A protein surface that mixes hydrocarbon with charge poses a double problem: a partner must cover the nonpolar groups closely while replacing the water it strips from the polar ones. The site in this case, on an S1 motif domain-containing protein from Pseudonocardiaceae, was such a surface, assembled from helix, loop and strand. The binder was a 115-residue nanobody, numbered here sequentially along its chain rather than by an antibody convention. All structures and binding effects were model predictions, and experiments might show otherwise.

Target sequence: MSPTENWREFVVAHADGGVLDGVVTRVLPFGAFVEVAPGMEGLLPTVGGTGPFAAGAAVAVRLDKLDVQNRRFSLTLA

Starting nanobody: QVQLVESGGALVQPGGSLRLSCAASGFTVRSYTMRWYRQAPGKEREWVAGMLRDTDITSYEDSVKGRFTISRDDARNTVYLQMNSLKPEDTAVYYCNVRLSRHYWGQGTQVTVSS

This is the structural model for those sequences.
């Protein structure tokens, strides 16, 4: 299955869906990247000074906004 | 109140076609990812098809690709599953699903494919 098809399948399965178990892969001043499935990474932005995250930390998240053109998505804390 | 009501299930012969409907109330179907699931006797409920919120992007379980089509009628607040080239393996209760604060399901509609 192509990377584009994998992305589509993932977002259709989870777009307004339930809690995903993610792992923080990289911490940024404005949030963190979180891997929620193999090859599926999203941005978890800092909200109201919420933070900090640590690389390797487990977080519970949900899909939030989708960028279909660039095959990206953001996350919110569950 | 959020409600989903499936209809259109029937007994059909192999190779036949059916169109299932999922009439929704209490929310706008275009604003949420809408999904079809099915459950055969003695098996777990399995995902069949979905249509991504705010788009026309669809995805299908491998065994139904090319035979089933999910669609959405925003004016009627209804989601459809067109099922073509039906096989005995497609026999199941079909459920419409949406997730808001929690998952909502209809009561299901029975599809039976038998000669």
């Amino acid at each position: 299955m192509s990377p584009t098809e994998n992305w589509r399948e993932f977002v259709v399965a989870h777009a307004d869906g339930g809690v995903l178990d993610g792992v923080v892969t990289r911490v940024l001043p404005f949030g963190a990247f979180v891997e929620v499935a193999p090859g599926m990474e999203g941005l978890l932005p800092t909200v109201g000074g919420t933070g900090p995250f640590a690389a390797g930390a487990a977080v519970a998240v949900r899909l939030d906004k989708l960028d279909v053109q660039n095959r990206r998505f953001s996350l919110t804390l569950a | 109140q959020v409600q989903l009501v499936e209809s259109g299930g029937a007994l059909v012969q192999p190779g036949g076609s059916l169109r299932l409907s999922c009439a929704a109330s209490g929310f706008t179907v275009r604003s949420y990812t809408m999904r079809w699931y099915r459950q055969a006797p003695g098996k777990e409920r399995e995902w069949v098809a979905g249509m991504l919120r705010d788009t026309d992007i669809t995805s299908y379980e491998d065994s139904v690709k090319g035979r089933f089509t999910i669609s959405r009628d925003d004016a009627r607040n209804t989601v459809y599953l067109q099922m073509n080239s039906l096989k005995p393996e497609d026999t199941a209760v079909y459920y419409c699903n949406v997730r808001l604060s929690r998952h909502y399901w209809g009561q299901g509609t029975q599809v039976t494919v038998s000669s």

The first candidate, T33→V in CDR1, was predicted to bind less tightly than the starting design, which remained the best design so far. Threonine had lain against the target's V12 and hydrogen-bonded to its D16. Valine has a similar shape but no hydroxyl, which may have mattered in this setting, although the variant gave no dependable model to examine.

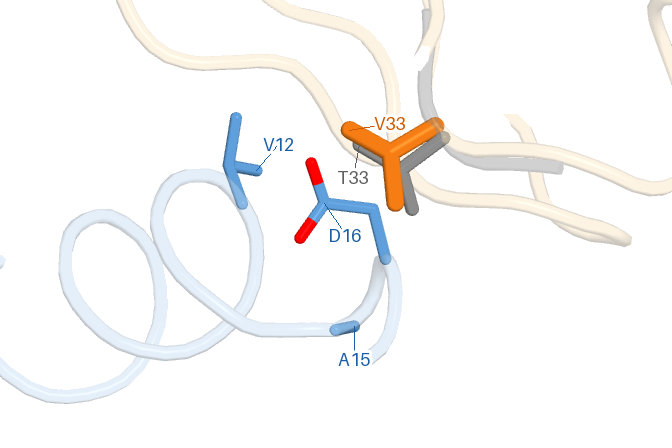
T33→V beside target V12, A15 and D16, with the old side chain gray, the new one orange and target residues blue. In every panel, a dashed line is a polar contact in that particular model; the text goes by what most predictions agree on, which may be fewer bonds.

For S59→K in CDR2, the computed effect was unfavorable. The small serine had rested against E9 and V12 of the target helix. Lysine might have paired with the glutamate, but the complex became uncertain, suggesting that a long side chain fitted poorly.

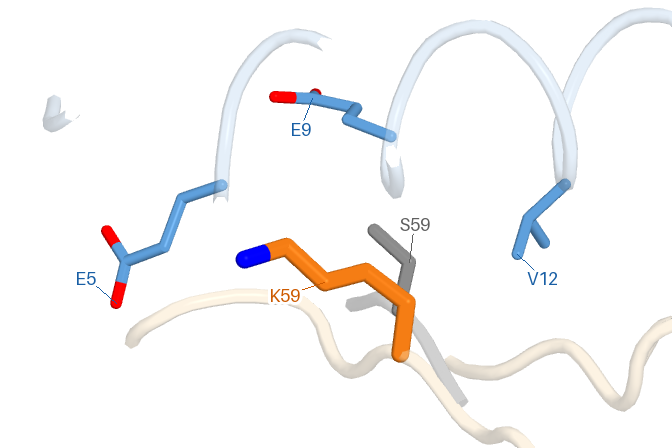
S59→K with target E5, E9 and V12.

Y32→L in CDR1 yielded a binder expected to grip just as firmly as the best design so far, and it was not kept. The tyrosine had leaned on target D16, which leucine only grazed. That aromatic contact apparently contributed little.

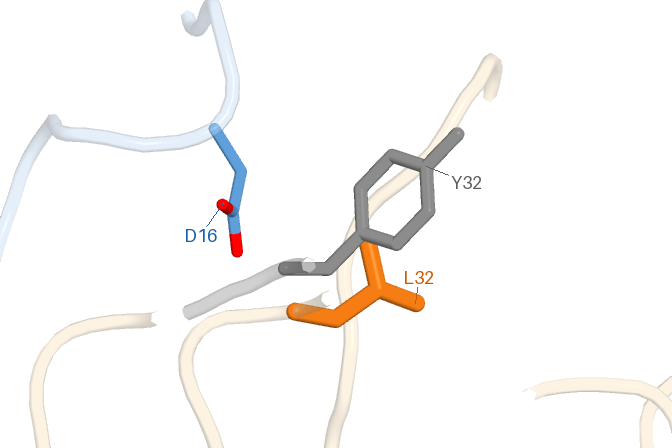
Y32→L with target D16.

The I57→V variant in CDR2 was predicted to bind more tightly and became the best design so far. Valine, one carbon smaller, preserved isoleucine's contacts with target R8 and V68, while the binder's R99 lost a hydrogen bond to the backbone of target G17. The smaller side chain may have seated more easily, but the contacts alone did not explain the gain.

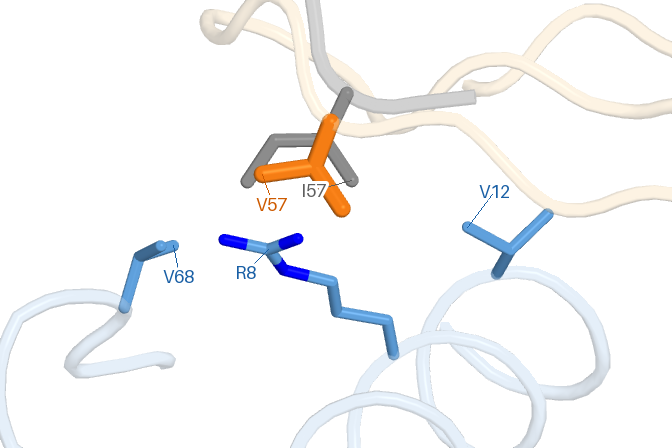
I57→V with target R8, V12 and V68.

R35→D in CDR1 was strongly unfavorable in the prediction. Arginine had formed a salt bridge with target D16 and hydrogen bonds to the backbone of target V12 and A13. Aspartate could replace neither interaction and would bring negative charge toward D16, a likely reason that no reliable binding arrangement emerged.

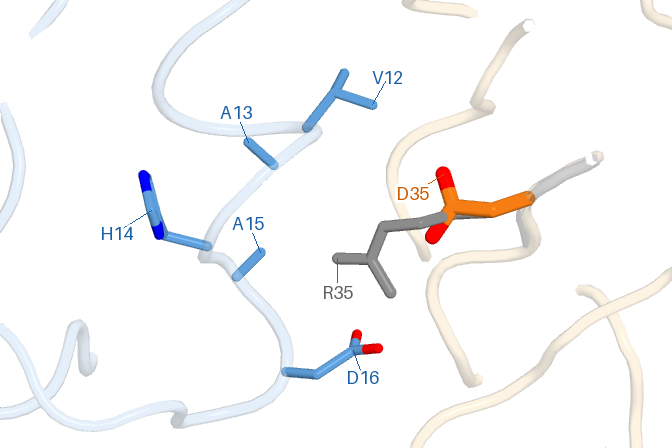
R35→D laid onto the earlier design's pose, with target residues V12 through D16.

R99→P in CDR3 gave a binder with a weaker predicted grip. Arginine had lain against target D16, though also near the like charge of target R62. Proline removed that repulsion, but it also shortens the side chain and constrains the backbone, and either effect could have left the complex as poorly defined as it was.

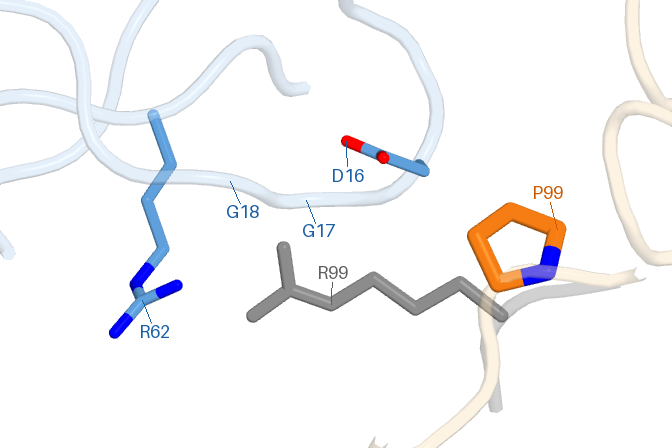
R99→P with target D16, G17, G18 and R62.

T33→V, now made in the design carrying V57, was predicted to bind more tightly and was carried forward. Threonine's contact with target V12 and hydrogen bond to D16 gave way to valine packing against A15 and D16. The binder's R35 also settled against D16, and its R99 no longer lay close to target R62. The same mutation had thus produced opposite outcomes in backgrounds differing by one carbon. A small shift in seating may have made the hydroxyl dispensable.

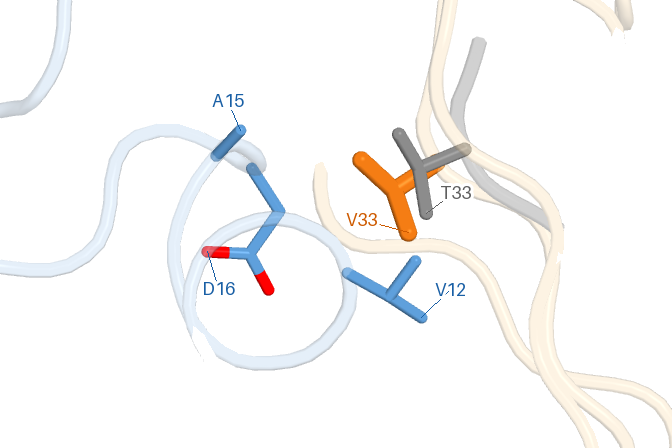
T33→V with target V12, A15 and D16.

R35→K had no clear effect on computed binding, so arginine stayed. Lysine kept the salt bridge to target D16 and the hydrogen bond to the A13 backbone, while giving up the bond to V12 and the packing against D16. The positive charge seemed to matter more than arginine's additional contacts.

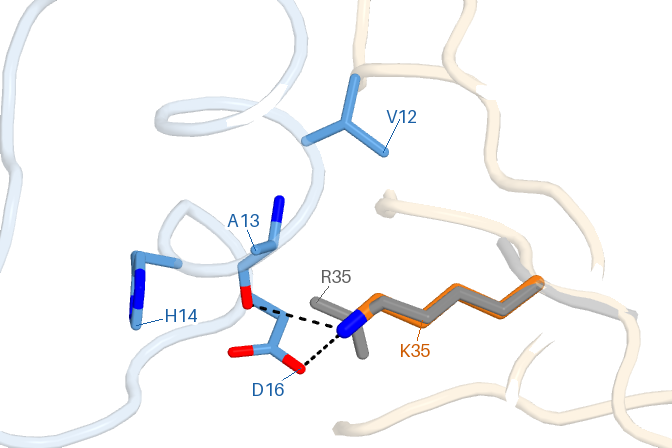
R35→K with target V12, A13, H14 and D16.

G50→N in CDR2 produced a binder expected to hold the target far less firmly. Glycine had only brushed target V12, and with asparagine the binder could not be placed with confidence. A residue with little contact can still matter by leaving room, and the added side chain probably crowded the helix.

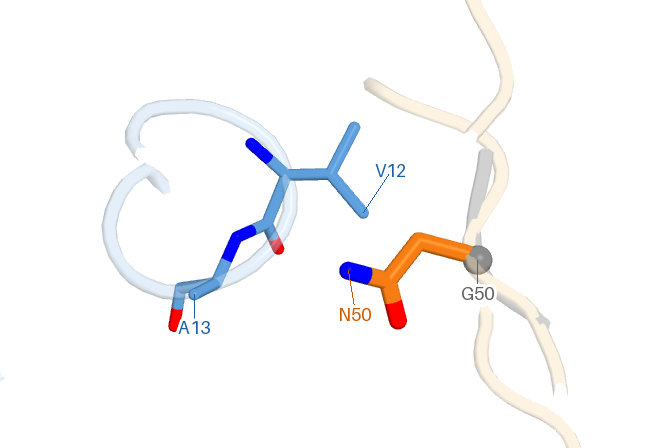
G50→N laid onto the earlier design's pose, with target V12 and A13.

The double variant L52→G/T55→D, both in CDR2, was predicted to bind much less tightly. Leucine had covered the target's nonpolar cluster of V11, V12 and L66, while threonine just reached V68. No credible complex remained. Uncovering the cluster and placing a carboxylate near a valine were both plausible costs, but their shares could not be separated.

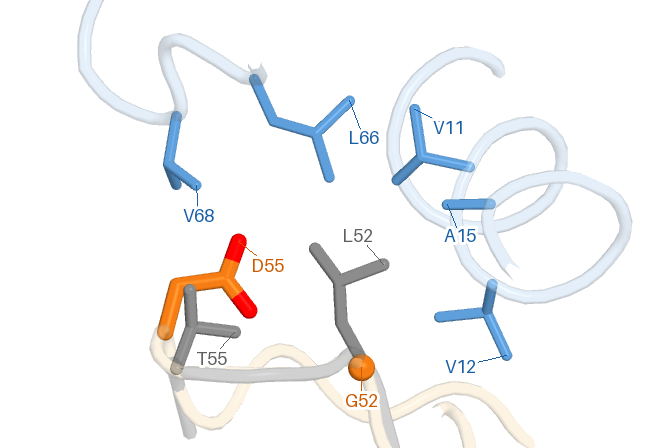
L52→G/T55→D laid onto the earlier design's pose, with target V11, V12, A15, L66 and V68.

For R35→K/L100→I, the computed effect was favorable, and both mutations entered the best design so far. Of arginine's contacts, lysine retained only the salt bridge to target D16. Neither leucine nor isoleucine at position 100, in CDR3, touched the target consistently. Since R35→K alone had been neutral in the same background, the gain pointed to I100 or to the combination, perhaps through the shape of the loop. No new contact accounted for it.

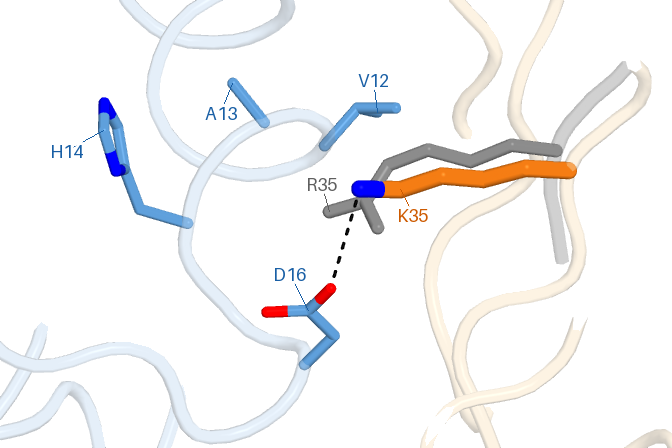
R35→K from the double variant, with target V12, A13, H14 and D16.

S59→L yielded a far weaker predicted grip. Serine had sat against target V12, seemingly a good neighbor for leucine, yet the variant had no well-defined bound position. With both a charged and a nonpolar replacement faring poorly, limited space was the simplest explanation.

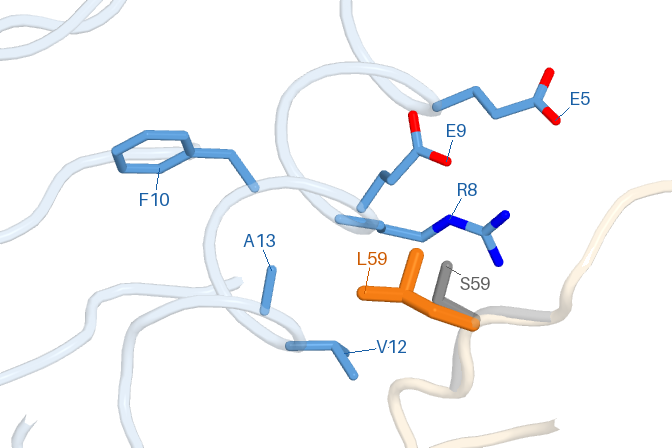
S59→L laid onto the earlier design's pose, with target E5, R8, E9, F10, V12 and A13.

The V57→L variant was also modelled as binding much less tightly. Leucine still met target R8 and V68, but the binder's nearby T55 lost its packing against V68. Valine had now outperformed both larger isomers, isoleucine and leucine, suggesting that extra bulk here disturbed the fit of CDR2.

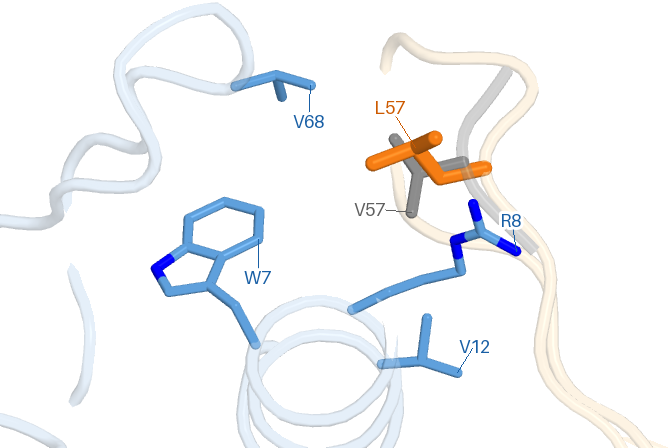
V57→L with target W7, R8, V12 and V68.

K35→R/R53→F was strongly unfavorable by prediction. Arginine at 35 kept the salt bridge and restored hydrogen bonds to the backbone of target V12 and A13. In CDR2, however, phenylalanine merely lay against target A15, where R53 had hydrogen-bonded to the backbone of both A15 and D64. The binder's V33 shifted from A15 to V12, its L52 lost V12, and its T55 lost V68. The earlier equivalence of arginine and lysine made R53→F the likelier cause, though it was not tested alone.

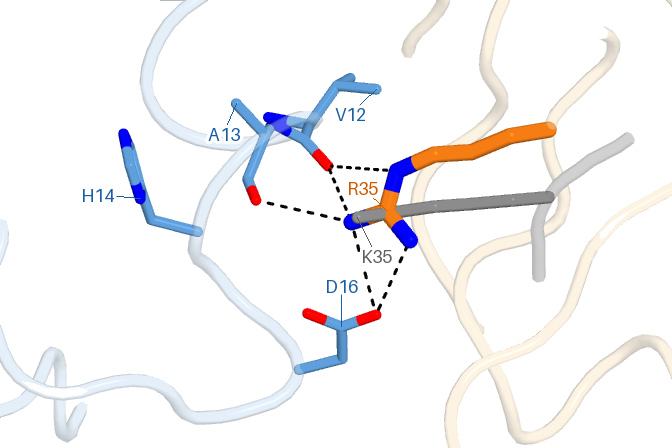
K35→R from the double variant, with target V12, A13, H14 and D16.

K35→M left a binder expected to grip far less firmly. Methionine approximates lysine's length but cannot form its salt bridge with target D16, and the modelled complex lost definition. Together with the aspartate result, this argued for a positive charge at 35.

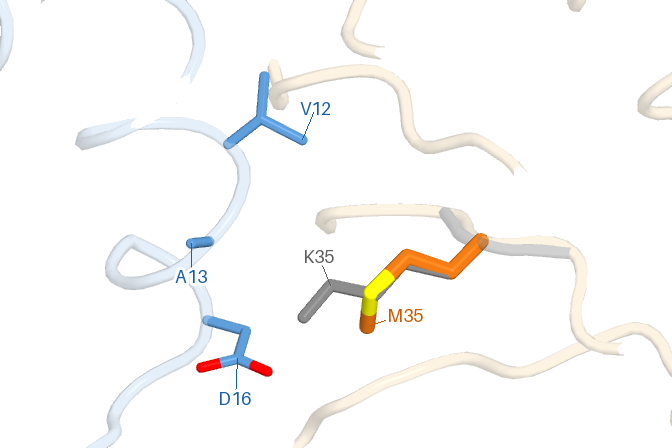
K35→M laid onto the earlier design's pose, with target V12, A13 and D16.

The R53→N variant was predicted to bind less tightly. Arginine's hydrogen bonds to the backbone of target A15 and D64 disappeared, asparagine found no lasting contact, and the binder's T55 again lost V68. Asparagine can donate hydrogen bonds, but presumably lacked the reach to span these two target segments.

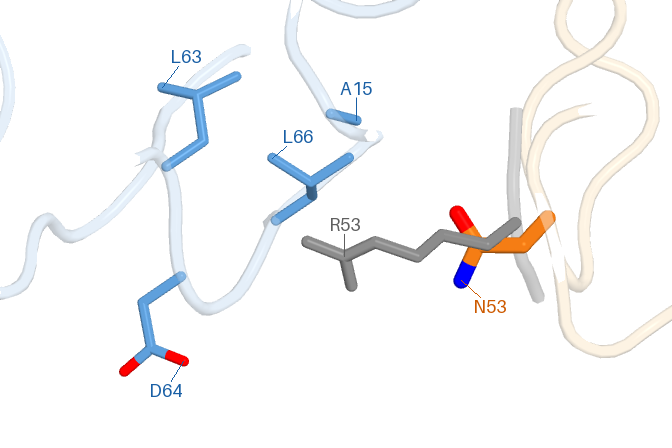
R53→N with target A15, L63, D64 and L66.

For T55→S, the computed effect was favorable, and serine was carried forward. Removing the methyl group reduced packing against target V68 to a glancing touch. The contacts did not explain the improvement, though the loop may have settled more comfortably. It also cautioned against blaming earlier losses on the missing T55 contact itself.

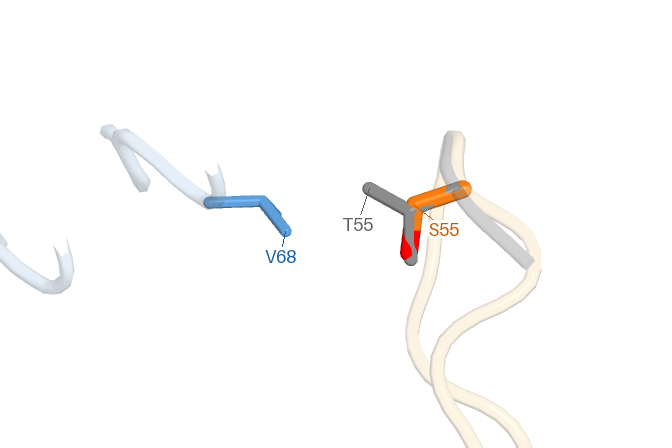
T55→S with target V68.

S31→N in CDR1 yielded a binder expected to grip about as firmly as the best design so far, and it was not adopted. Neither residue made a persistent contact with the target, consistent with a position outside the working interface.

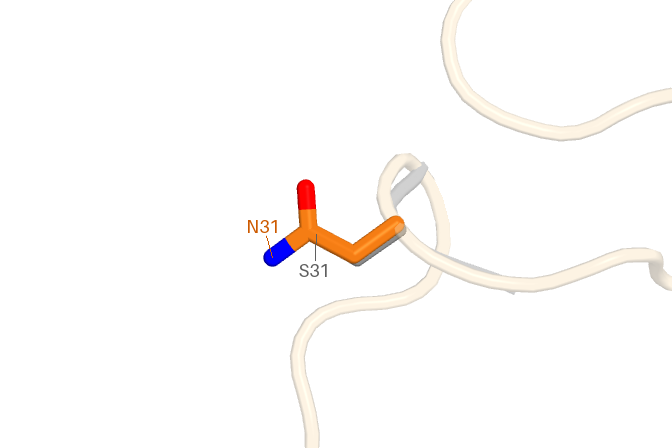
S31→N, with no target residue close enough to be drawn.

The best design overall therefore carried T33→V/R35→K/T55→S/I57→V/L100→I. It was predicted to bind far better than the starting nanobody, with a confidently modelled interface.

Final nanobody: QVQLVESGGALVQPGGSLRLSCAASGFTVRSYVMKWYRQAPGKEREWVAGMLRDSDVTSYEDSVKGRFTISRDDARNTVYLQMNSLKPEDTAVYYCNVRISRHYWGQGTQVTVSS

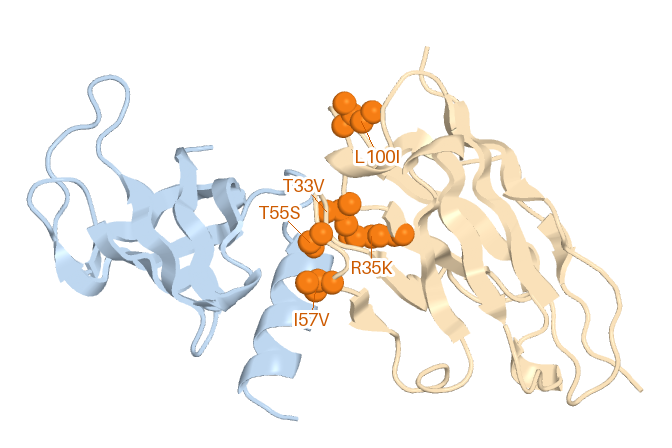
The whole final complex, with the target pale blue, the binder pale orange and side chains that differ from the start as orange spheres.

For this target, the predictions favored a compact nonpolar fit flanked by long, positively charged side chains. Binder position 35 needed lysine or arginine to pair with target D16, and in the final model K35 also hydrogen-bonded to the A13 backbone. Arginine was preferred at 53, linking the backbones of target A15 and D64, and at 99, lying against D16. L52 covered target V11, V12 and L66, while valine suited position 57 against R8 and V68. Valine at 33 packed against target A15 and D16, but was favored only once V57 was present.

Elsewhere the predictions favored small residues, with glycine at 50 and serine at 55 and 59, and they tolerated the changes tried at 31 and 32. They argued against added bulk at 50, 57 or 59, a neutral or acidic residue at 35, a short side chain at 53, proline at 99, and stripping L52 while making position 55 acidic.